# Swapping side chains on a minibinder for an actinomycete carrier domain

The starting design is a 77-residue minibinder that lays its first and third helices against a carrier domain-containing protein from Actinomycetes. Its first helix follows the target's I39, E43 and R47. Its third runs from a hydrophobic patch around the target's P63 and F66, past V42, to the acidic pair E46 and E49.

Target sequence: MSELARDRAAEALAEILRLPLEEVGSGVSPLDLPGFDSIAAVELLERLETELDVEVPPELIVPEAFESLDTLAELFARPLQEVEA

Starting binder: SEEELREFRELSREVEELLRKLAKKFGVKATEEQLEEVMEELEEIVAAYVVGEIDEWELIKEMYVGFKKLVRLAKQN

All structures and binding outcomes here are computed, and none comes from an experiment. Each trial makes swaps in the binder and compares the result with the reference, the best design so far.

## L18I+K68Q

Binder L18 lies across the target's I39, V42 and E43, while K68 forms salt bridges with target E46 and E49. How does L18I+K68Q change engagement with the target?

Predicted engagement weakens sharply. I18 reaches only the target's I39, and Q68 trades the salt bridges for hydrogen bonds. Lost packing and lost charge pairing could both contribute.

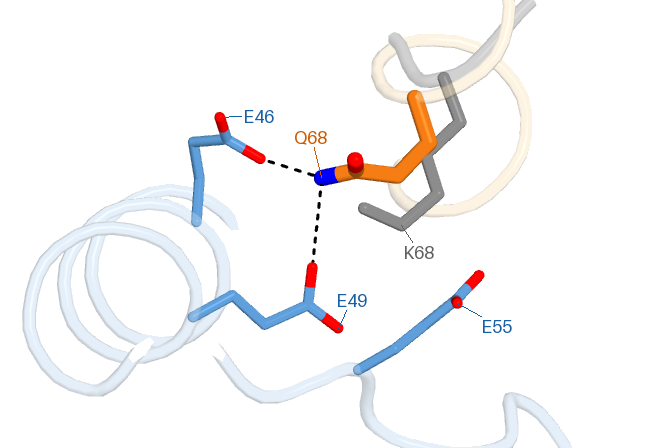
K68Q beside target E46, E49 and E55, with the old side chain gray, the new one orange and the target's residues blue. These views use one predicted model apiece and draw its polar contacts as dashes; the text follows the consensus of the predictions, so the two can differ.

## L22N

Binder L22 rests against the target's E43 and E46. Does L22N retain, exceed or fall short of the reference's binding?

It falls short in the prediction. The asparagine hardly reaches either glutamate. Even charged residues have nonpolar stems, and leucine probably covers these better than a small amide can.

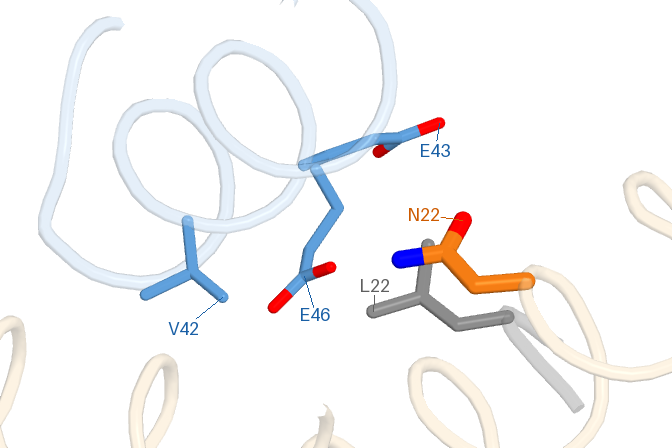
L22N with target V42, E43 and E46.

## L22A+K61E

This trial pairs a different swap at L22, the leucine against target E43 and E46, with one at binder K61, which leans on target P58. Where does L22A+K61E rank?

Far below the reference in predicted binding. The binder can no longer be placed reliably, so there are no contacts to interpret. Shrinking the leucine and adding negative charge near an acidic target are both plausible causes.

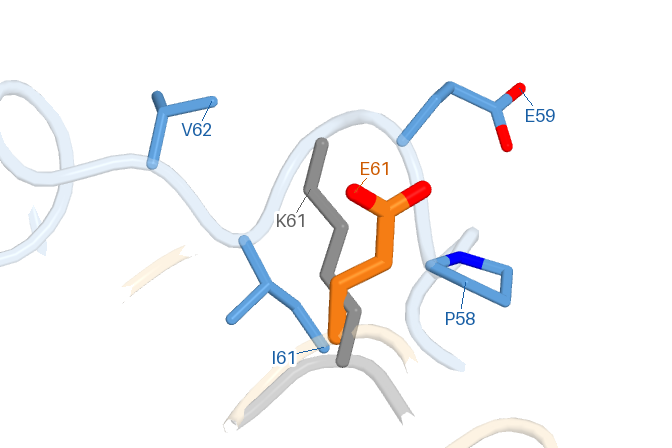
K61E with target P58, E59, I61 and V62.

## L18R

Here the only swap is at binder L18, which spans the target's I39, V42 and E43. Does L18R make the binder less sticky?

Yes, it is predicted to be much less sticky. Arginine keeps only the contact with target I39 and forms no salt bridge with E43. This spot seems to need leucine's nonpolar shape more than a complementary charge.

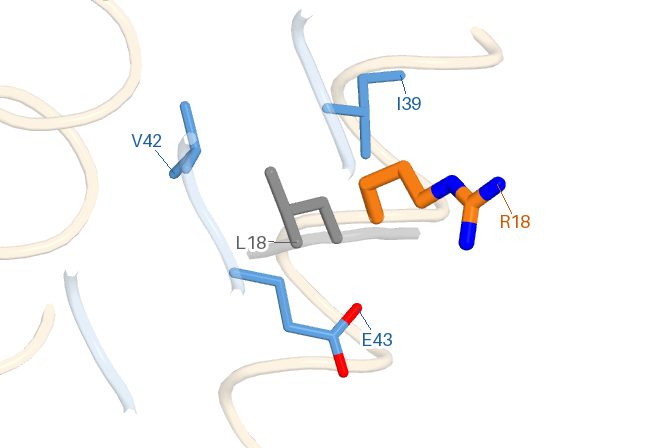
L18R with target I39, V42 and E43.

## L18H+F26L

Along with L18 over target I39, V42 and E43, this trial changes binder F26, whose ring meets target E46, R47 and T50. Does L18H+F26L weaken binding?

Yes, modelled binding drops steeply. H18 touches only the target's I39, and L26 loses T50. The pattern at position 18 echoes the earlier replacements, though the second swap may share the blame.

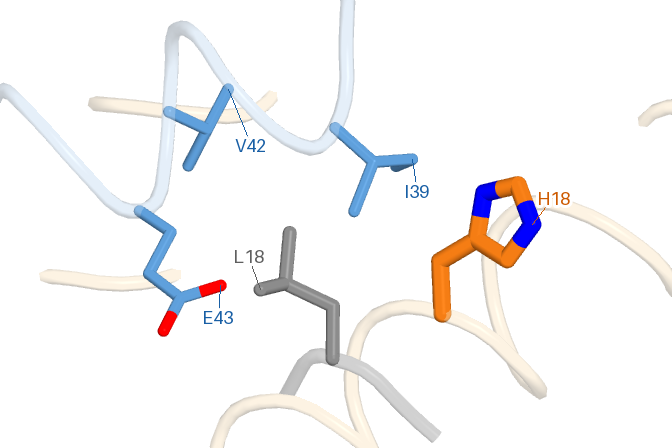
L18H with target I39, V42 and E43.

## I60H+F67H

Binder I60 sits against the target's S38 and A41, and F67 against E46. What does I60H+F67H do to engagement?

It greatly weakens predicted engagement. H60 hydrogen-bonds to target S38 but leaves A41 for I39, and H67 only grazes E46. Binder K21 also loses its salt bridge to target E43. A new hydrogen bond apparently cannot repay the disruption from these polar rings.

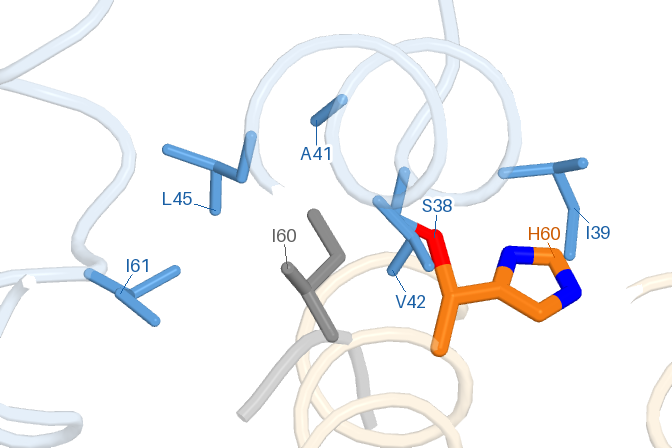
I60H with target S38, I39, A41, V42, L45 and I61.

## K21R+L59N

Binder K21 lies along target E43 and pairs with its charge, while L59 just brushes target S38. Does K21R+L59N match the reference, beat it or fall short?

It is predicted to fall short. R21 keeps the salt bridge but loses the close packing, and N59 remains marginal. The cost could come from that packing or from asparagine, a poor helix former.

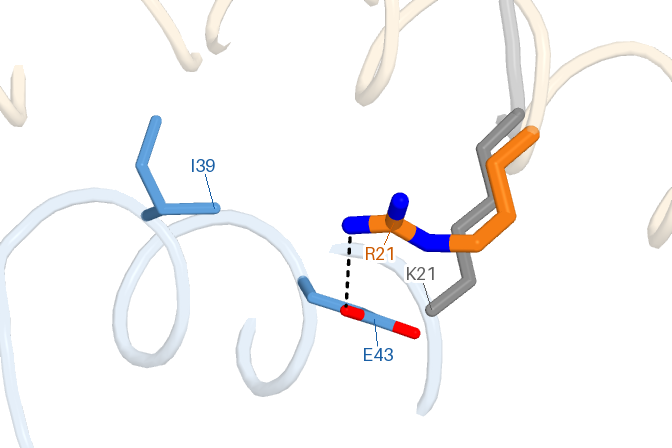
K21R with target I39 and E43.

## L18N+M63I

Binder L18 and M63 both cover the target's I39 and V42, with L18 extending to E43 and M63 to S38. How should L18N+M63I be ranked?

Far below the reference, by prediction. N18 retains only target I39, I63 retains only V42, and the binder's K21 salt bridge disappears. The shorter side chains probably leave this hydrophobic ridge poorly covered.

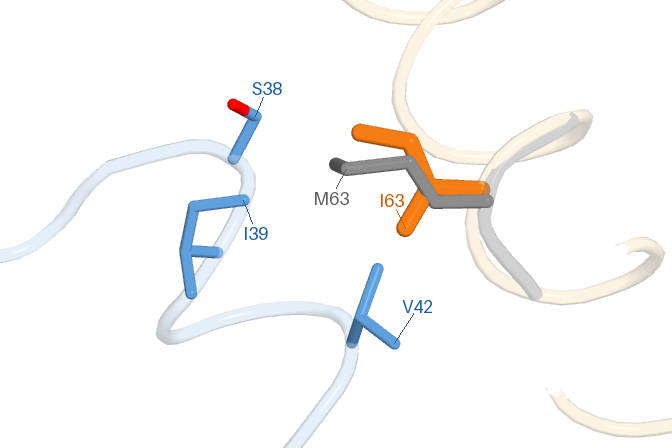
M63I with target S38, I39 and V42.

## F26I+Y64A

Binder F26 touches target E46, R47 and T50. Binder Y64 nestles among target L45, E46, E49, P58 and I61, hydrogen-bonding to E49 and the backbone of V56. Is F26I+Y64A less sticky?

No, it is predicted to be stickier, and it becomes the reference. I26 touches only target T50, and A64 scarcely reaches the surface, so the contacts do not explain the gain. Removing bulky rings may let the helices settle more comfortably, but neither swap is tested alone.

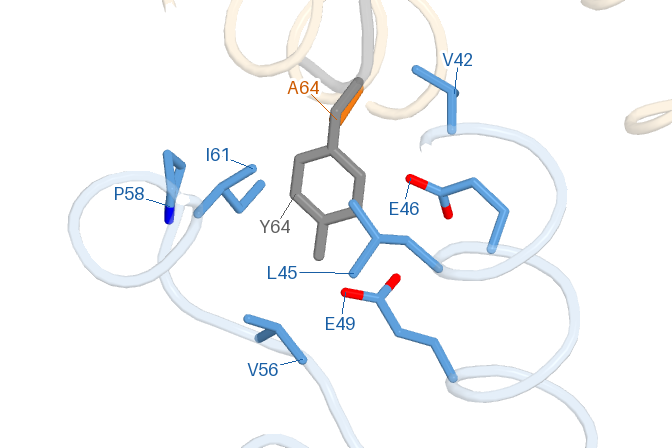
Y64A with target V42, L45, E46, E49, V56, P58 and I61.

## L59I

Binder L59 makes only glancing contact with target S38. Does L59I weaken binding?

Yes, computed binding is weaker. The contact stays just as faint and offers no explanation. Both isoleucine and the earlier asparagine favor helices less than leucine does, so the effect may lie within the binder.

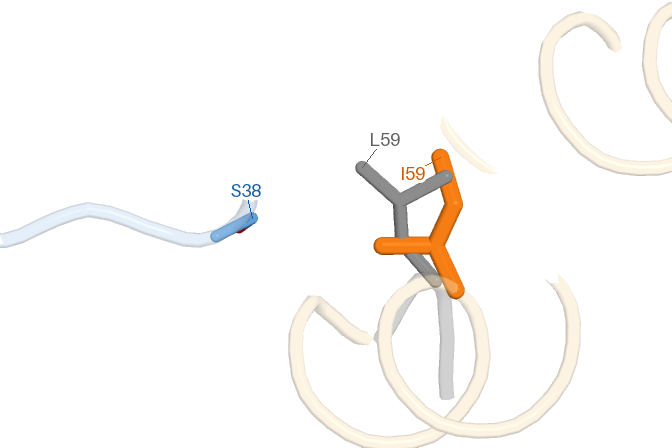
L59I with target S38.

## K25R+W57R

Binder K25 sits near the similarly charged target R47, and W57 covers the patch formed by target L31, I61, V62, P63 and F66. How does K25R+W57R affect engagement?

Predicted engagement falls a long way. R25 leans on target R47. R57 gains a salt bridge to target E64 but loses L31, I61 and F66, likely a poor trade on such a nonpolar patch.

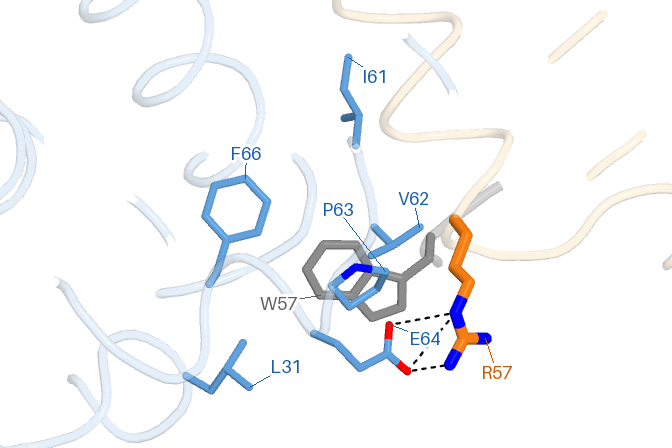
W57R with target L31, I61, V62, P63, E64 and F66.

## K25R+W57F

The same positions change again: K25 near target R47, and W57 on the hydrophobic patch. Does K25R+W57F retain, exceed or fall short of the reference's binding?

It roughly retains it in the model, and the reference stands. F57 keeps the patch except for target I61, while R25 finds a salt bridge to target E51. This variant differs from the previous one only at position 57, so the earlier loss traces to arginine replacing an aromatic ring.

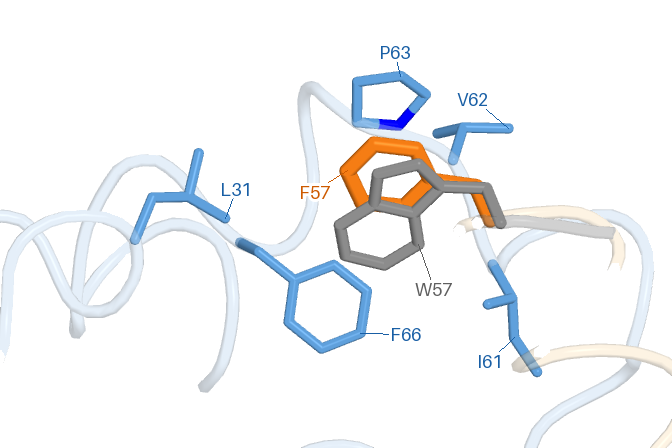
W57F with target L31, I61, V62, P63 and F66.

## I26W

Binder I26 touches the target's T50. Where does I26W rank?

About level with the reference in predicted binding, so it is not kept. The tryptophan adds contact with target R47, while binder I60 slips off target V42. This edge of the interface seems to accept bulk without rewarding it.

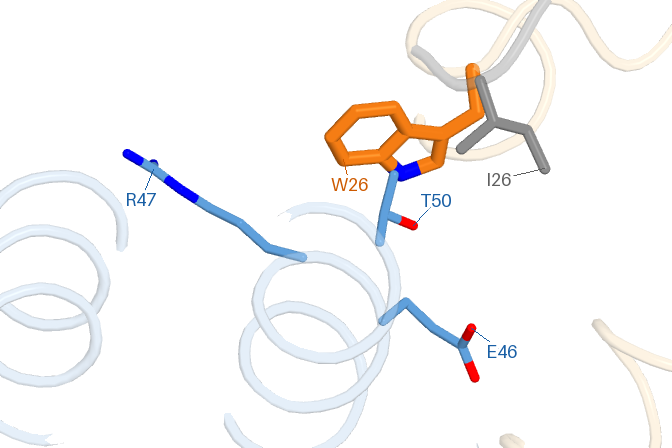
I26W with target E46, R47 and T50.

## V15T+K68Q

Binder V15 skims target I39, and K68 pairs with target E46 and E49 while touching E55. Does V15T+K68Q make the binder less sticky?

Yes, it is expected to be less sticky. T15 stays peripheral, Q68 keeps only target E55, and binder M63 loses target S38 and I39. The missing salt bridges are a likely factor, although K68Q never appears alone.

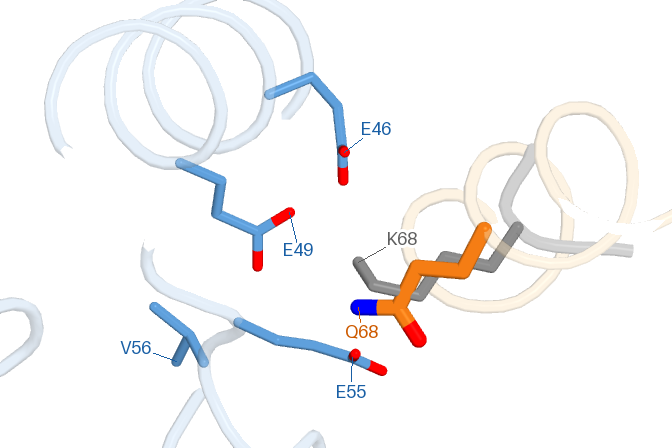
K68Q with target E46, E49, E55 and V56.

## F67L

Binder F67 rests on target E46. Does F67L weaken binding?

No, predicted binding looks about the same, and the reference stays. Leucine preserves the contact amid small shifts elsewhere. A nonpolar side chain appears sufficient here, even without a ring.

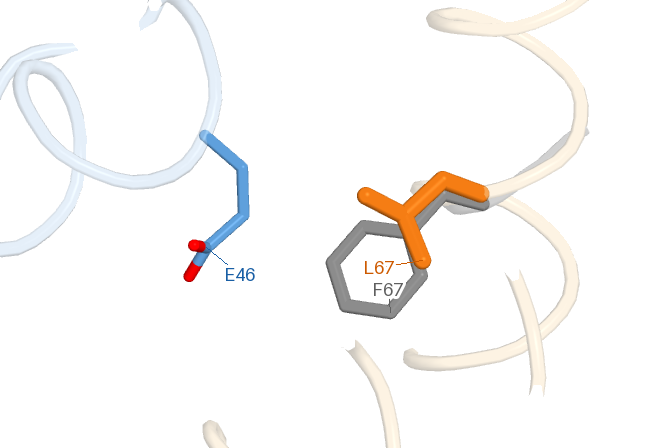
F67L with target E46.

## E14Q+K25R

In the reference, binder E14 only grazes target I39, and K25 remains near target R47. How does E14Q+K25R change engagement?

It strengthens predicted engagement, and both swaps carry forward. Q14 settles against target I39, while R25 still faces a like charge. Shedding a negative charge may help beside a hydrophobic residue on an acidic target, but the swaps' contributions cannot be separated.

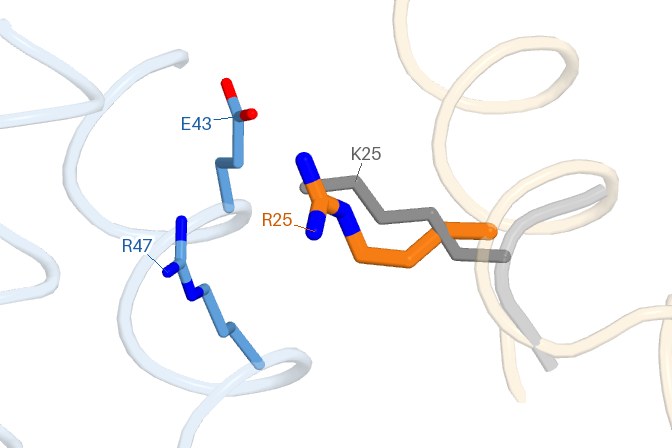
K25R with target E43 and R47.

## K61R

Binder K61 now lies against the target's P58 and I61. Does K61R match the reference's binding, exceed it or fall short?

It is predicted to exceed it and becomes the reference. Arginine keeps those contacts and adds a hydrogen bond to the backbone of target I61. Its longer reach and extra hydrogen-bond donors probably suit this loop.

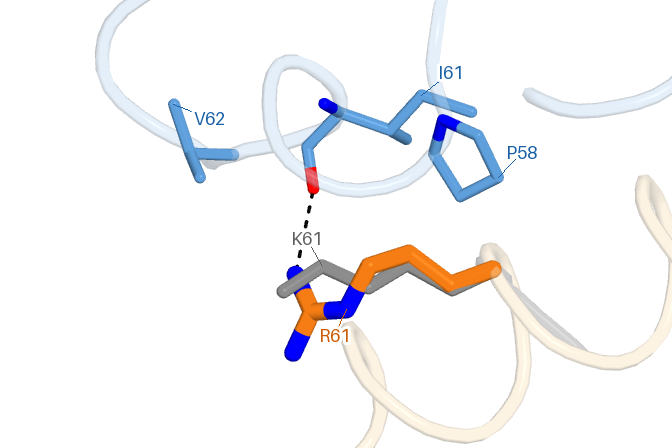
K61R with target P58, I61 and V62.

## R25L

Binder R25 lies against target R47, positive beside positive. How should R25L be ranked?

Level with the reference in the prediction, so arginine stays. Leucine keeps the contact and removes the like-charge pairing, which suggests that any repulsion here costs little.

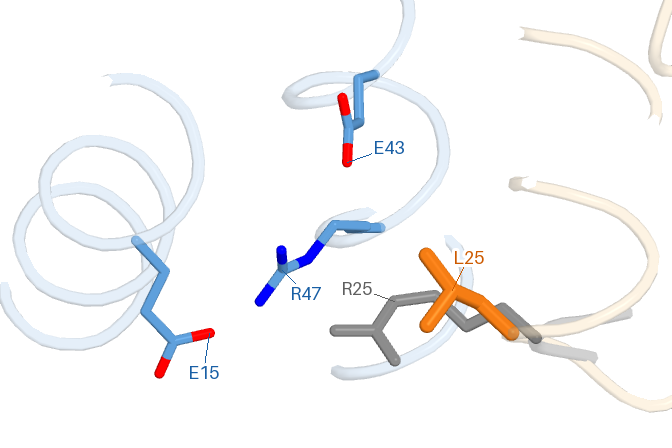
R25L with target E15, E43 and R47.

## What this target wants

The best design carries E14Q+K25R+F26I+K61R+Y64A and is predicted to bind far better than the start, with a confidently modelled interface.

Final binder: SEEELREFRELSRQVEELLRKLAKRIGVKATEEQLEEVMEELEEIVAAYVVGEIDEWELIREMAVGFKKLVRLAKQN

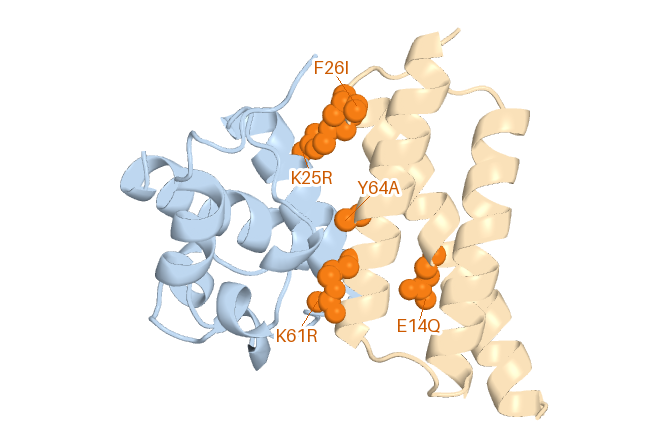
The final complex, with the target pale blue, the binder pale orange and side chains that differ from the start as orange spheres.

The predictions favor a nonpolar center. Binder L18, I60 and M63 cover the target's surface from S38 to E43, with L22 alongside on E43 and E46. The evidence is most direct for the two leucines, each tested alone, and every variant replacing L18 fares far worse. Binder position 57 favors an aromatic ring, tryptophan or phenylalanine, on the patch around target P63 and F66.

Around that center, the favored design keeps binder K21 at target E43 and K68 at E46 and E49, and uses R61 to reach the target's loop backbone. Glutamine at binder position 14 and alanine at 64 each arrive in a successful pair. Positions 25 and 26 are more forgiving, and 67 accepts leucine or phenylalanine.

The predictions argue against trading central hydrophobic packing for a salt bridge or hydrogen bond, and against replacing binder L59 with weaker helix formers, even though it hardly meets the target.